# Fitting a nanobody to a Pseudomonas PDZ domain

One helical leucine stands out on the target, a PDZ domain-containing protein from Pseudomonas, because hydrophobic side chains from different loops of the starting nanobody converge on it. Every structure and outcome here is computed, and none has been checked by experiment.

Target sequence: MKGRFRLGAFVRNLNDLERQLLQINQGVVVRTIVDDSPAHKADVLLGDMLVAIDGEKISNEEGFTKMIAARRGQAVRLALIRNGTPLSKIIQVGK

Starting nanobody: QVQLQESGGGLVQPGGSLRLSCAASGFLFGILVMYWVRQAPEKGLEWVSTINIWDGETYYKDSVKGRFTVSRDNAKNTLYLQMNSLKPEDAAQYYCAALKQGRGGLEQYRGQGTQVTVSS

Folding the sequences together gives this model.
Amino acid sequence: MKGRFRLGAFVRNLNDLERQLLQINQGVVVRTIVDDSPAHKADVLLGDMLVAIDGEKISNEEGFTKMIAARRGQAVRLALIRNGTPLSKIIQVGK
Amino acid sequence: QVQLQESGGGLVQPGGSLRLSCAASGFLFGILVMYWVRQAPEKGLEWVSTINIWDGETYYKDSVKGRFTVSRDNAKNTLYLQMNSLKPEDAAQYYCAALKQGRGGLEQYRGQGTQVTVSS
């Protein structure tokens, strides 16, 4: 089943309290990583907060899904926060 | 496993100043922000200020901008709130808090608070 998922990272929105406390108007939290997916291969992990793709802010889950769909077959730079530290991952989005 | 201990509250006159401290200990790895919330009697918790750990940016509730300053001493794992030009409406129990990244979500930690009283 190689290439079944464009990315293989399923996310949730920040809730209103989390947005207020973080003072952030972007970002989604990784809830599920599919084994052997592009996200898995690029070392995206449960609990990562994904904040931008190619410098474009990720506003919410719907926006994230649309941004990934628009980048089918392309390499993207995913900006994320892990354990309080900004990281960047290069991920090959599937077709 | 994050422990937060506030200090520095007290009684001040209107226009006075206080500096609150919050010592953080335990497993601090993964904290995204530290923040101050406050609660006046018979009111809900009110967000006051946040400091973002990864870049040090600070944010304030509009009513305290220009009067309060949040800062952090990274070497001591201590959060500060400098409160100037205090008003009666600032009187509250002030809590230090942190939002920490966990595997499945974000975890909130809060101390027991320190009382700020503003009266003539």

Numbering runs sequentially along each chain and follows no antibody scheme. That leucine is target Leu22, met by binder Leu32 and Val33 from the CDR1 loop and Leu99 from CDR3. Target Leu17, Glu18, Gln20 and Leu21 are also helical, and Gln23 and Ile24 follow in a loop. Elsewhere, binder Gln101 hydrogen-bonds to the backbone of target Gly47, Ile81, Asn83 and Gly84.

Each round makes swaps in the baseline, the best design so far, and is judged against it.

## Round 1: G30Q and Y35M

With G30Q and Y35M, both in CDR1, predicted affinity falls sharply. In the baseline, Gly30 grazes target Asn83 and Gly84, while Tyr35 rests on target Leu21. The variant has no reliable pose, so crowding at position 30 and loss of the aromatic ring are only possible explanations. Neither swap is kept.

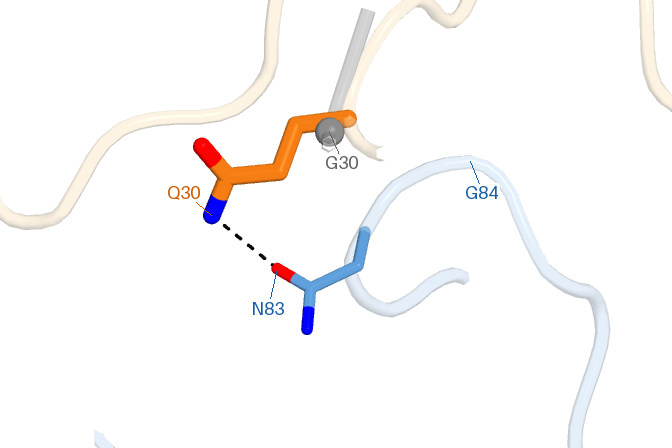
G30Q is shown near target Asn83 and Gly84, with the old side chain gray, the new one orange and target residues blue. Throughout, dashed lines are the polar contacts of just the one model drawn; the description keeps to bonds found in a majority of the models.

## Round 2: Y35D and R103K

In the prediction, Y35D with R103K appears to compromise binding severely, and the baseline stays. The model cannot place this variant with confidence. Aspartate would put a charge against target Leu21, which seems costlier than shortening CDR3 Arg103, a residue that only brushes target Leu46 and Gly47. The pairing leaves that unproven.

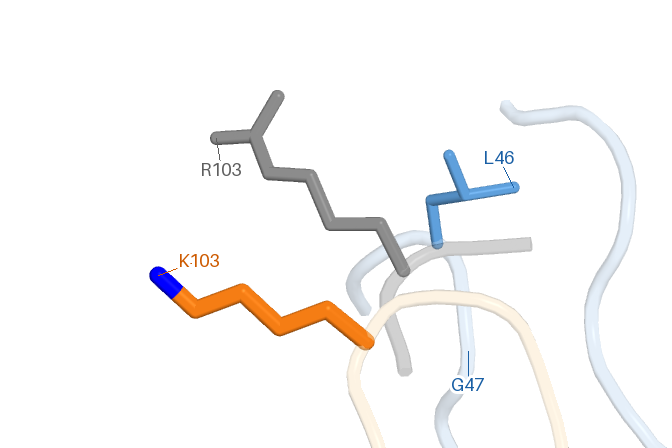
R103K is shown with target Leu46 and Gly47.

## Round 3: L106K

The model estimates that L106K greatly diminishes binding. Leu106, in CDR3, lies against target Glu18, so lysine might seem to offer a salt bridge, yet no dependable pose emerges. Glutamate has a nonpolar stem as well as a charged tip, and leucine may suit that stem better. Leu106 stays.

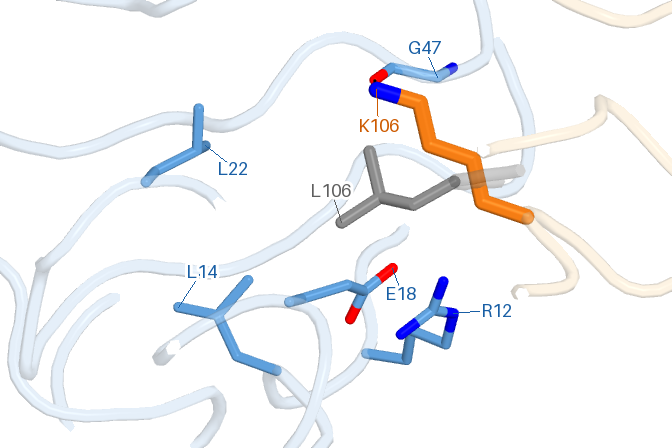
L106K is shown among target Arg12, Leu14, Glu18, Leu22 and Gly47.

## Round 4: F29S and G102T

F29S with G102T is predicted to be favorable for binding, and the pair enters the baseline. In CDR1, Phe29 leans on target Asn83, which serine hardly reaches. In CDR3, position 102 skims target Gly47 before and after, but neighboring Gln101 gains packing against target Ile81. Removing a bulky ring from a polar loop may help, as may stiffening CDR3.

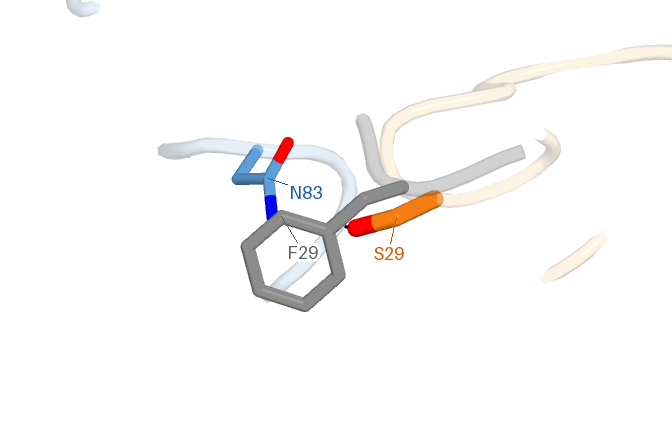
F29S is shown beside target Asn83.

## Round 5: S29H and L99M

With S29H and L99M, predicted affinity is about level. His29 packs against and hydrogen-bonds to target Asn83, and Met99 reaches beyond target Leu22 to Glu18 and Leu21. Meanwhile, binder Gln108 loses its contact with target Leu21. Added contacts need not make a better interface, and the baseline holds.

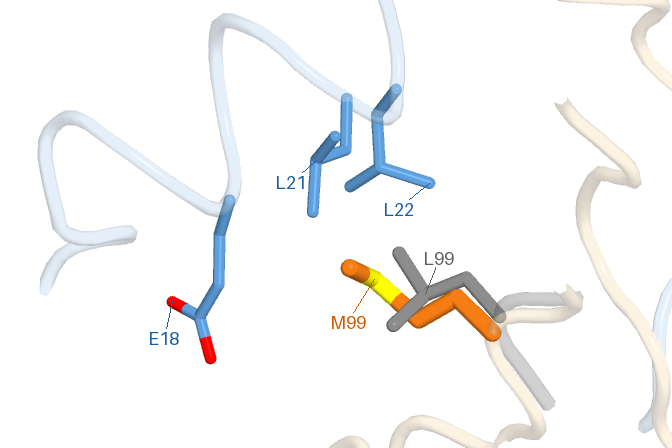
L99M is shown with target Glu18, Leu21 and Leu22.

## Round 6: G30K and L99I

As modelled, G30K with L99I appears to weaken binding drastically, and both are dropped. No trustworthy pose remains to inspect. Lysine adds bulk beside target Asn83 and Gly84, while isoleucine branches closer to the backbone than leucine and may fit target Leu22 poorly. Either could be responsible.

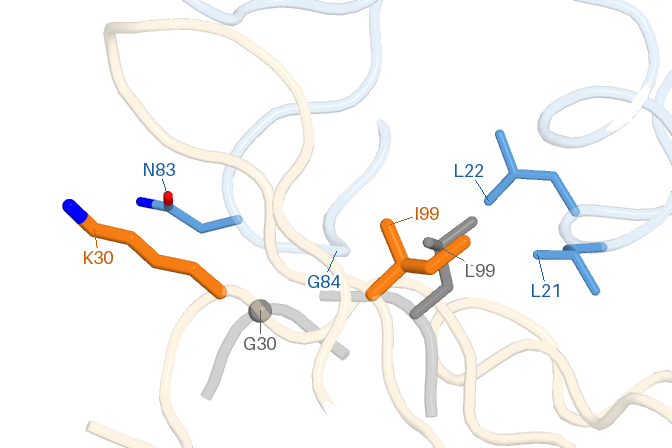
L99I and G30K are shown with target Leu21, Leu22, Asn83 and Gly84.

## Round 7: G30H and L32Y

The model estimates much weaker binding for G30H with L32Y, leaving the baseline unchanged. Binder Leu32 touches both target Leu22 and Gly84, with Gly30 near the latter. Rings at these positions may overfill the space, although the variant's placement is too uncertain to show it.

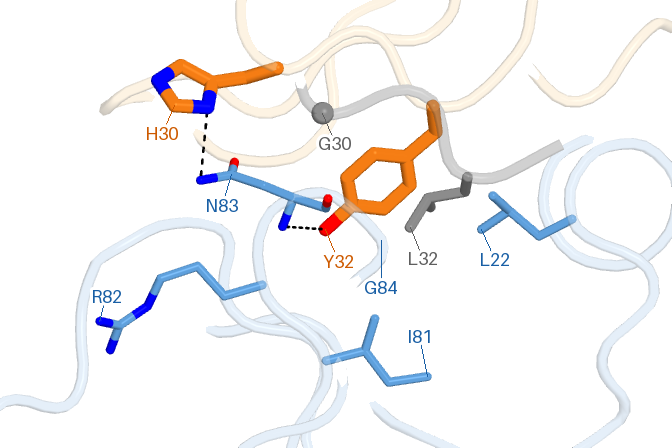
L32Y and G30H are shown with target Leu22 and the stretch from Ile81 to Gly84.

## Round 8: L32I and L106K

L32I with L106K is predicted to be strongly unfavorable and is set aside. The original leucines meet target Leu22, Gly84 and Glu18, but the variant finds no convincing pose. L106K alone did similar damage in round 3, so this says little about isoleucine at position 32.

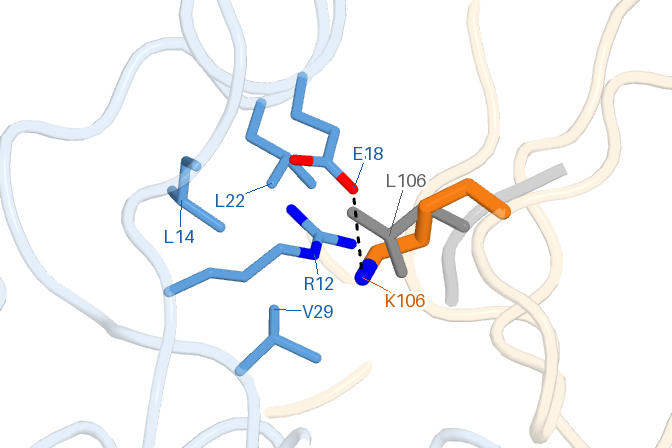
L106K is shown among target Arg12, Leu14, Glu18, Leu22 and Val29.

## Round 9: Y35F and W54Y

With Y35F and W54Y, predicted affinity goes down, and neither is kept. Phe35 still covers target Leu21, though binder Gln108 no longer does. In CDR2, Trp54 lies across target Ile81 and Pro86, whereas tyrosine meets Gly84 and Pro86. Trading a hydrophobic partner for glycine may explain the loss, but the hydroxyl removed at position 35 could also matter.

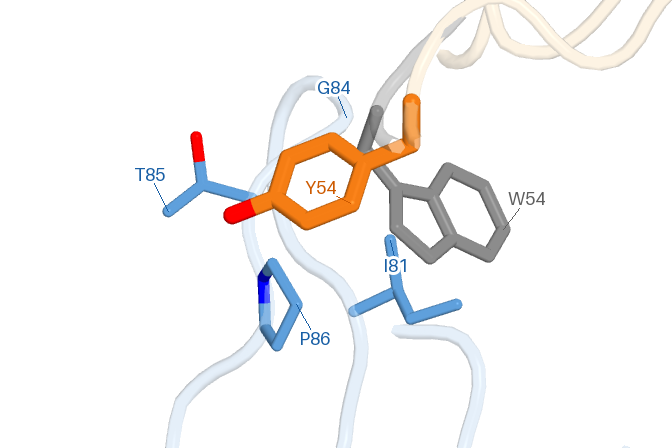
W54Y is shown with target Ile81, Gly84, Thr85 and Pro86.

## Round 10: T50S

In the calculation, T50S appears to compromise binding, so threonine stays. Thr50, in CDR2, hydrogen-bonds to the backbone of target Leu21, which serine only brushes. Binder Trp47, Trp54 and Gln108 each lose packing, while Val33, Leu99 and Leu106 gain some. Serine retains the hydroxyl, suggesting that threonine's methyl group helps aim it.

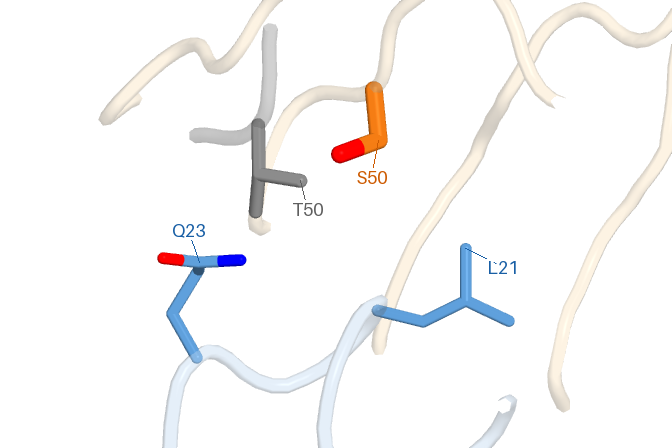
T50S is shown with target Leu21 and Gln23.

## Round 11: Y59F and Q108R

The model estimates that Y59F with Q108R leaves binding about the same, and the baseline stands. CDR2 position 59 rests against target Gln23 with or without its hydroxyl. In CDR3, the longer Arg108 keeps glutamine's contact with target Leu21 and adds Leu17. The swaps may each be neutral, or they may cancel.

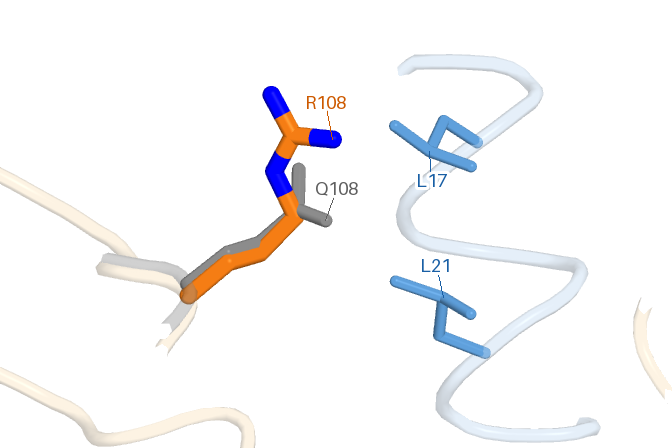
Q108R is shown with target Leu17 and Leu21.

## Round 12: S29T and Q108L

S29T with Q108L is predicted to be highly unfavorable, and neither is carried forward. Thr29 makes fuller contact with target Asn83 than serine does, but Leu108 scarcely reaches target Leu21. Length may count for more than hydrophobicity at position 108, though threonine may share the blame.

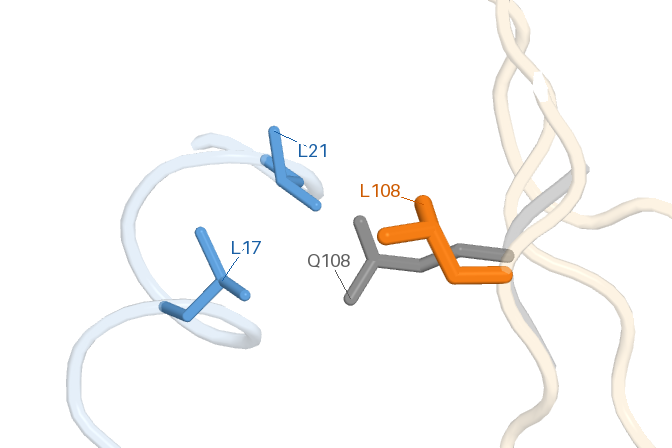
Q108L is shown with target Leu17 and Leu21.

## Round 13: S29T and I31N

With S29T and I31N, predicted affinity drops, so the baseline remains. This time Thr29 has no lasting target contact. Binder Ile31 grazes target Gly84, and asparagine grazes Asn83 as well. Binder Leu32 and Leu106 gain packing, while Gln101 loses its packing against target Ile81. These scattered shifts give no clear cause.

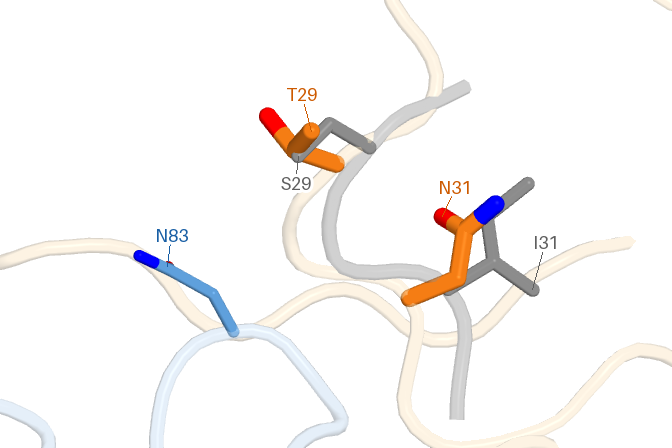
I31N and S29T are shown near target Asn83.

## Round 14: E57A and Q108R

In the prediction, E57A with Q108R appears to boost binding, and both join the baseline. Arg108 again spans target Leu17 and Leu21, plausibly using its long nonpolar stem. CDR2 position 57 makes no consistent target contact as either residue. Comparison with round 11 hints that removing the glutamate helps, but that round also carried Y59F, so the credit belongs to the pair.

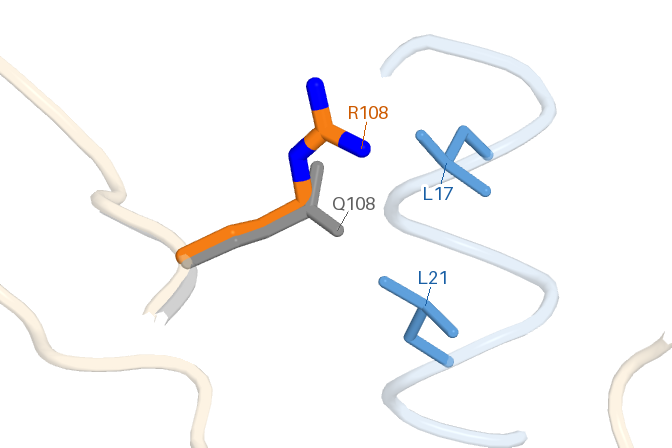
Q108R is shown beside target Leu17 and Leu21.

## Round 15: V33E

The model estimates that V33E diminishes binding severely. Binder Val33 belongs to the hydrophobic cluster around target Leu22, and with glutamate no credible pose forms. Burying a carboxylate there would probably strip away its water without supplying a polar partner. Valine stays.

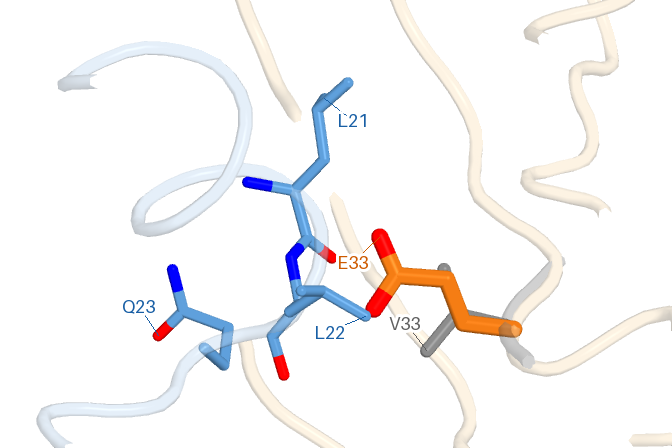
V33E, laid onto the earlier design's pose, is shown with target Leu21, Leu22 and Gln23.

## Round 16: N52R

N52R is predicted to be favorable for binding and becomes part of the baseline. Asn52, in CDR2, has no stable target contact, whereas arginine hydrogen-bonds to the backbone of target Gln23. Binder Thr50 also gains packing against Gln23, and Trp54 against target Leu22 and Ile24. The longer donor seems to settle CDR2 onto the end of the helix.

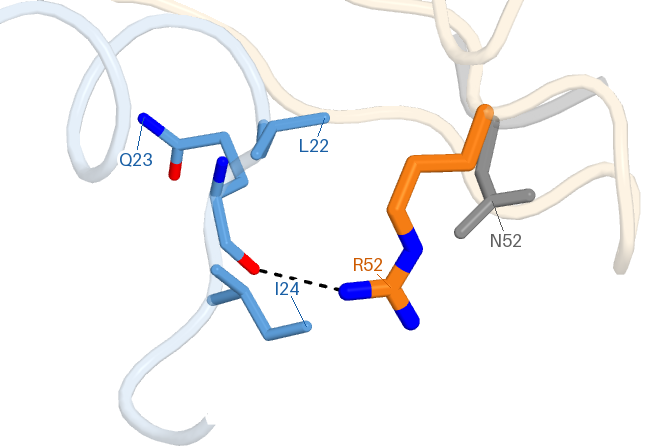
N52R is shown with target Leu22, Gln23 and Ile24.

## Round 17: I31T and R52H

With I31T and R52H, predicted affinity declines, and the baseline is retained. Position 31 still just skims target Gly84. His52 bonds to the backbone of target Leu22 instead of Gln23. Binder Thr50 loses its packing with target Gln23, Trp54 its packing with Leu22, and Gly30 a backbone hydrogen bond to Asn83. Histidine may be too short to preserve the arrangement, though I31T could contribute.

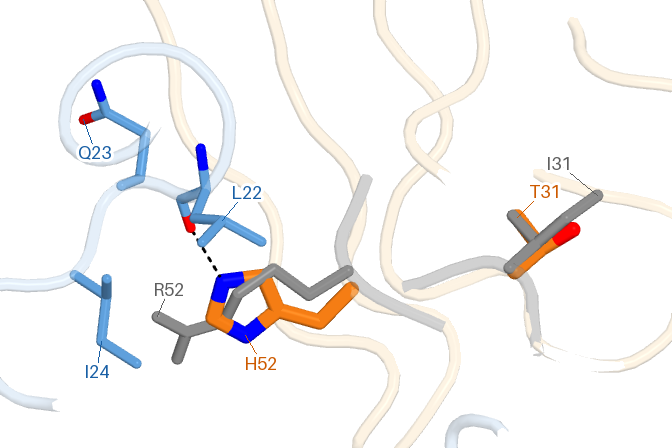
R52H and I31T are shown with target Leu22, Gln23 and Ile24.

## Round 18: W54D and R103A

As computed, W54D with R103A appears to compromise binding, and neither is kept. Trp54 covers target Leu22, Ile24, Ile81 and Pro86, while aspartate holds no steady contact. Binder Gly30 also loses its bond to target Asn83. In return, Ala103 forms a backbone-to-backbone hydrogen bond with target Gly47, Ser29 bonds to target Asn83, and Leu106 meets target Met49. These gains seem insufficient to replace the ring's hydrophobic coverage.

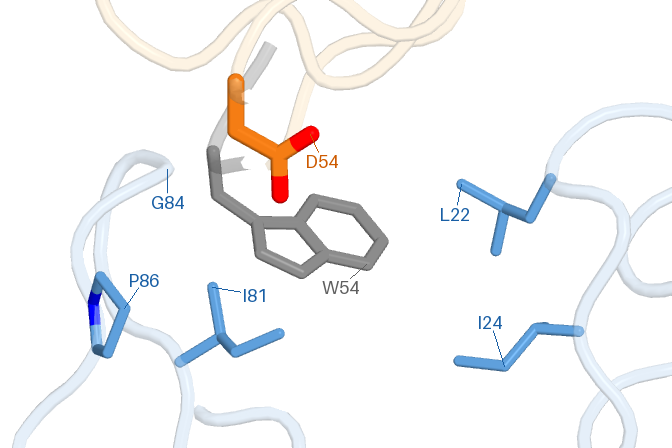
W54D is shown with target Leu22, Ile24, Ile81, Gly84 and Pro86.

## The design with F29S, N52R, E57A, G102T and Q108R

The round 16 design ranks highest overall. It is predicted to bind far better than the start, and its interface is modelled with confidence.

Final nanobody: QVQLQESGGGLVQPGGSLRLSCAASGFLSGILVMYWVRQAPEKGLEWVSTIRIWDGATYYKDSVKGRFTVSRDNAKNTLYLQMNSLKPEDAAQYYCAALKQTRGGLERYRGQGTQVTVSS

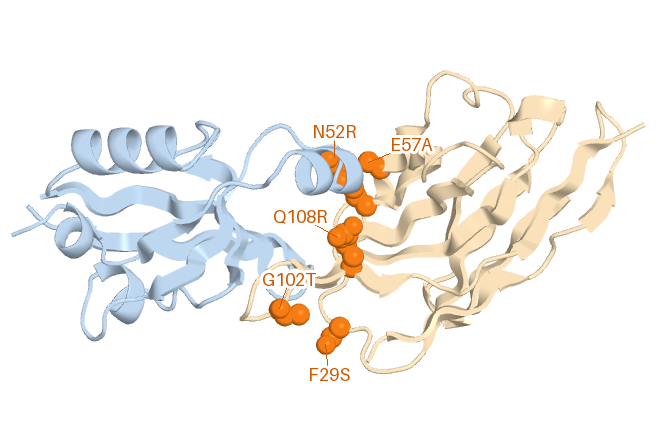
The whole final complex is shown with the target pale blue, the binder pale orange and side chains that differ from the start as orange spheres.

## What this target wants

The predictions favor hydrophobic cover for the target's helix: binder Leu32, Val33 and Leu99 around Leu22, Tyr35 on Leu21, and Leu106 against Glu18. A large aromatic, Trp54, bridges from the helix to target Ile81 and Pro86, and the long Arg108 extends the cover to target Leu17.

They also favor polar side chains that reach the target's backbone. Single swaps support binder Thr50 and Arg52 in this role. Gln101 plays it around target Gly47 and Ile81 to Gly84, although it is never swapped.

The clearest things to avoid are glutamate at binder position 33, lysine at 106 and serine at 50. Paired swaps argue more tentatively for keeping Gly30 small, position 35 aromatic and Trp54 intact. An extra hydrogen bond does not guarantee stronger predicted binding, particularly when packing is lost elsewhere.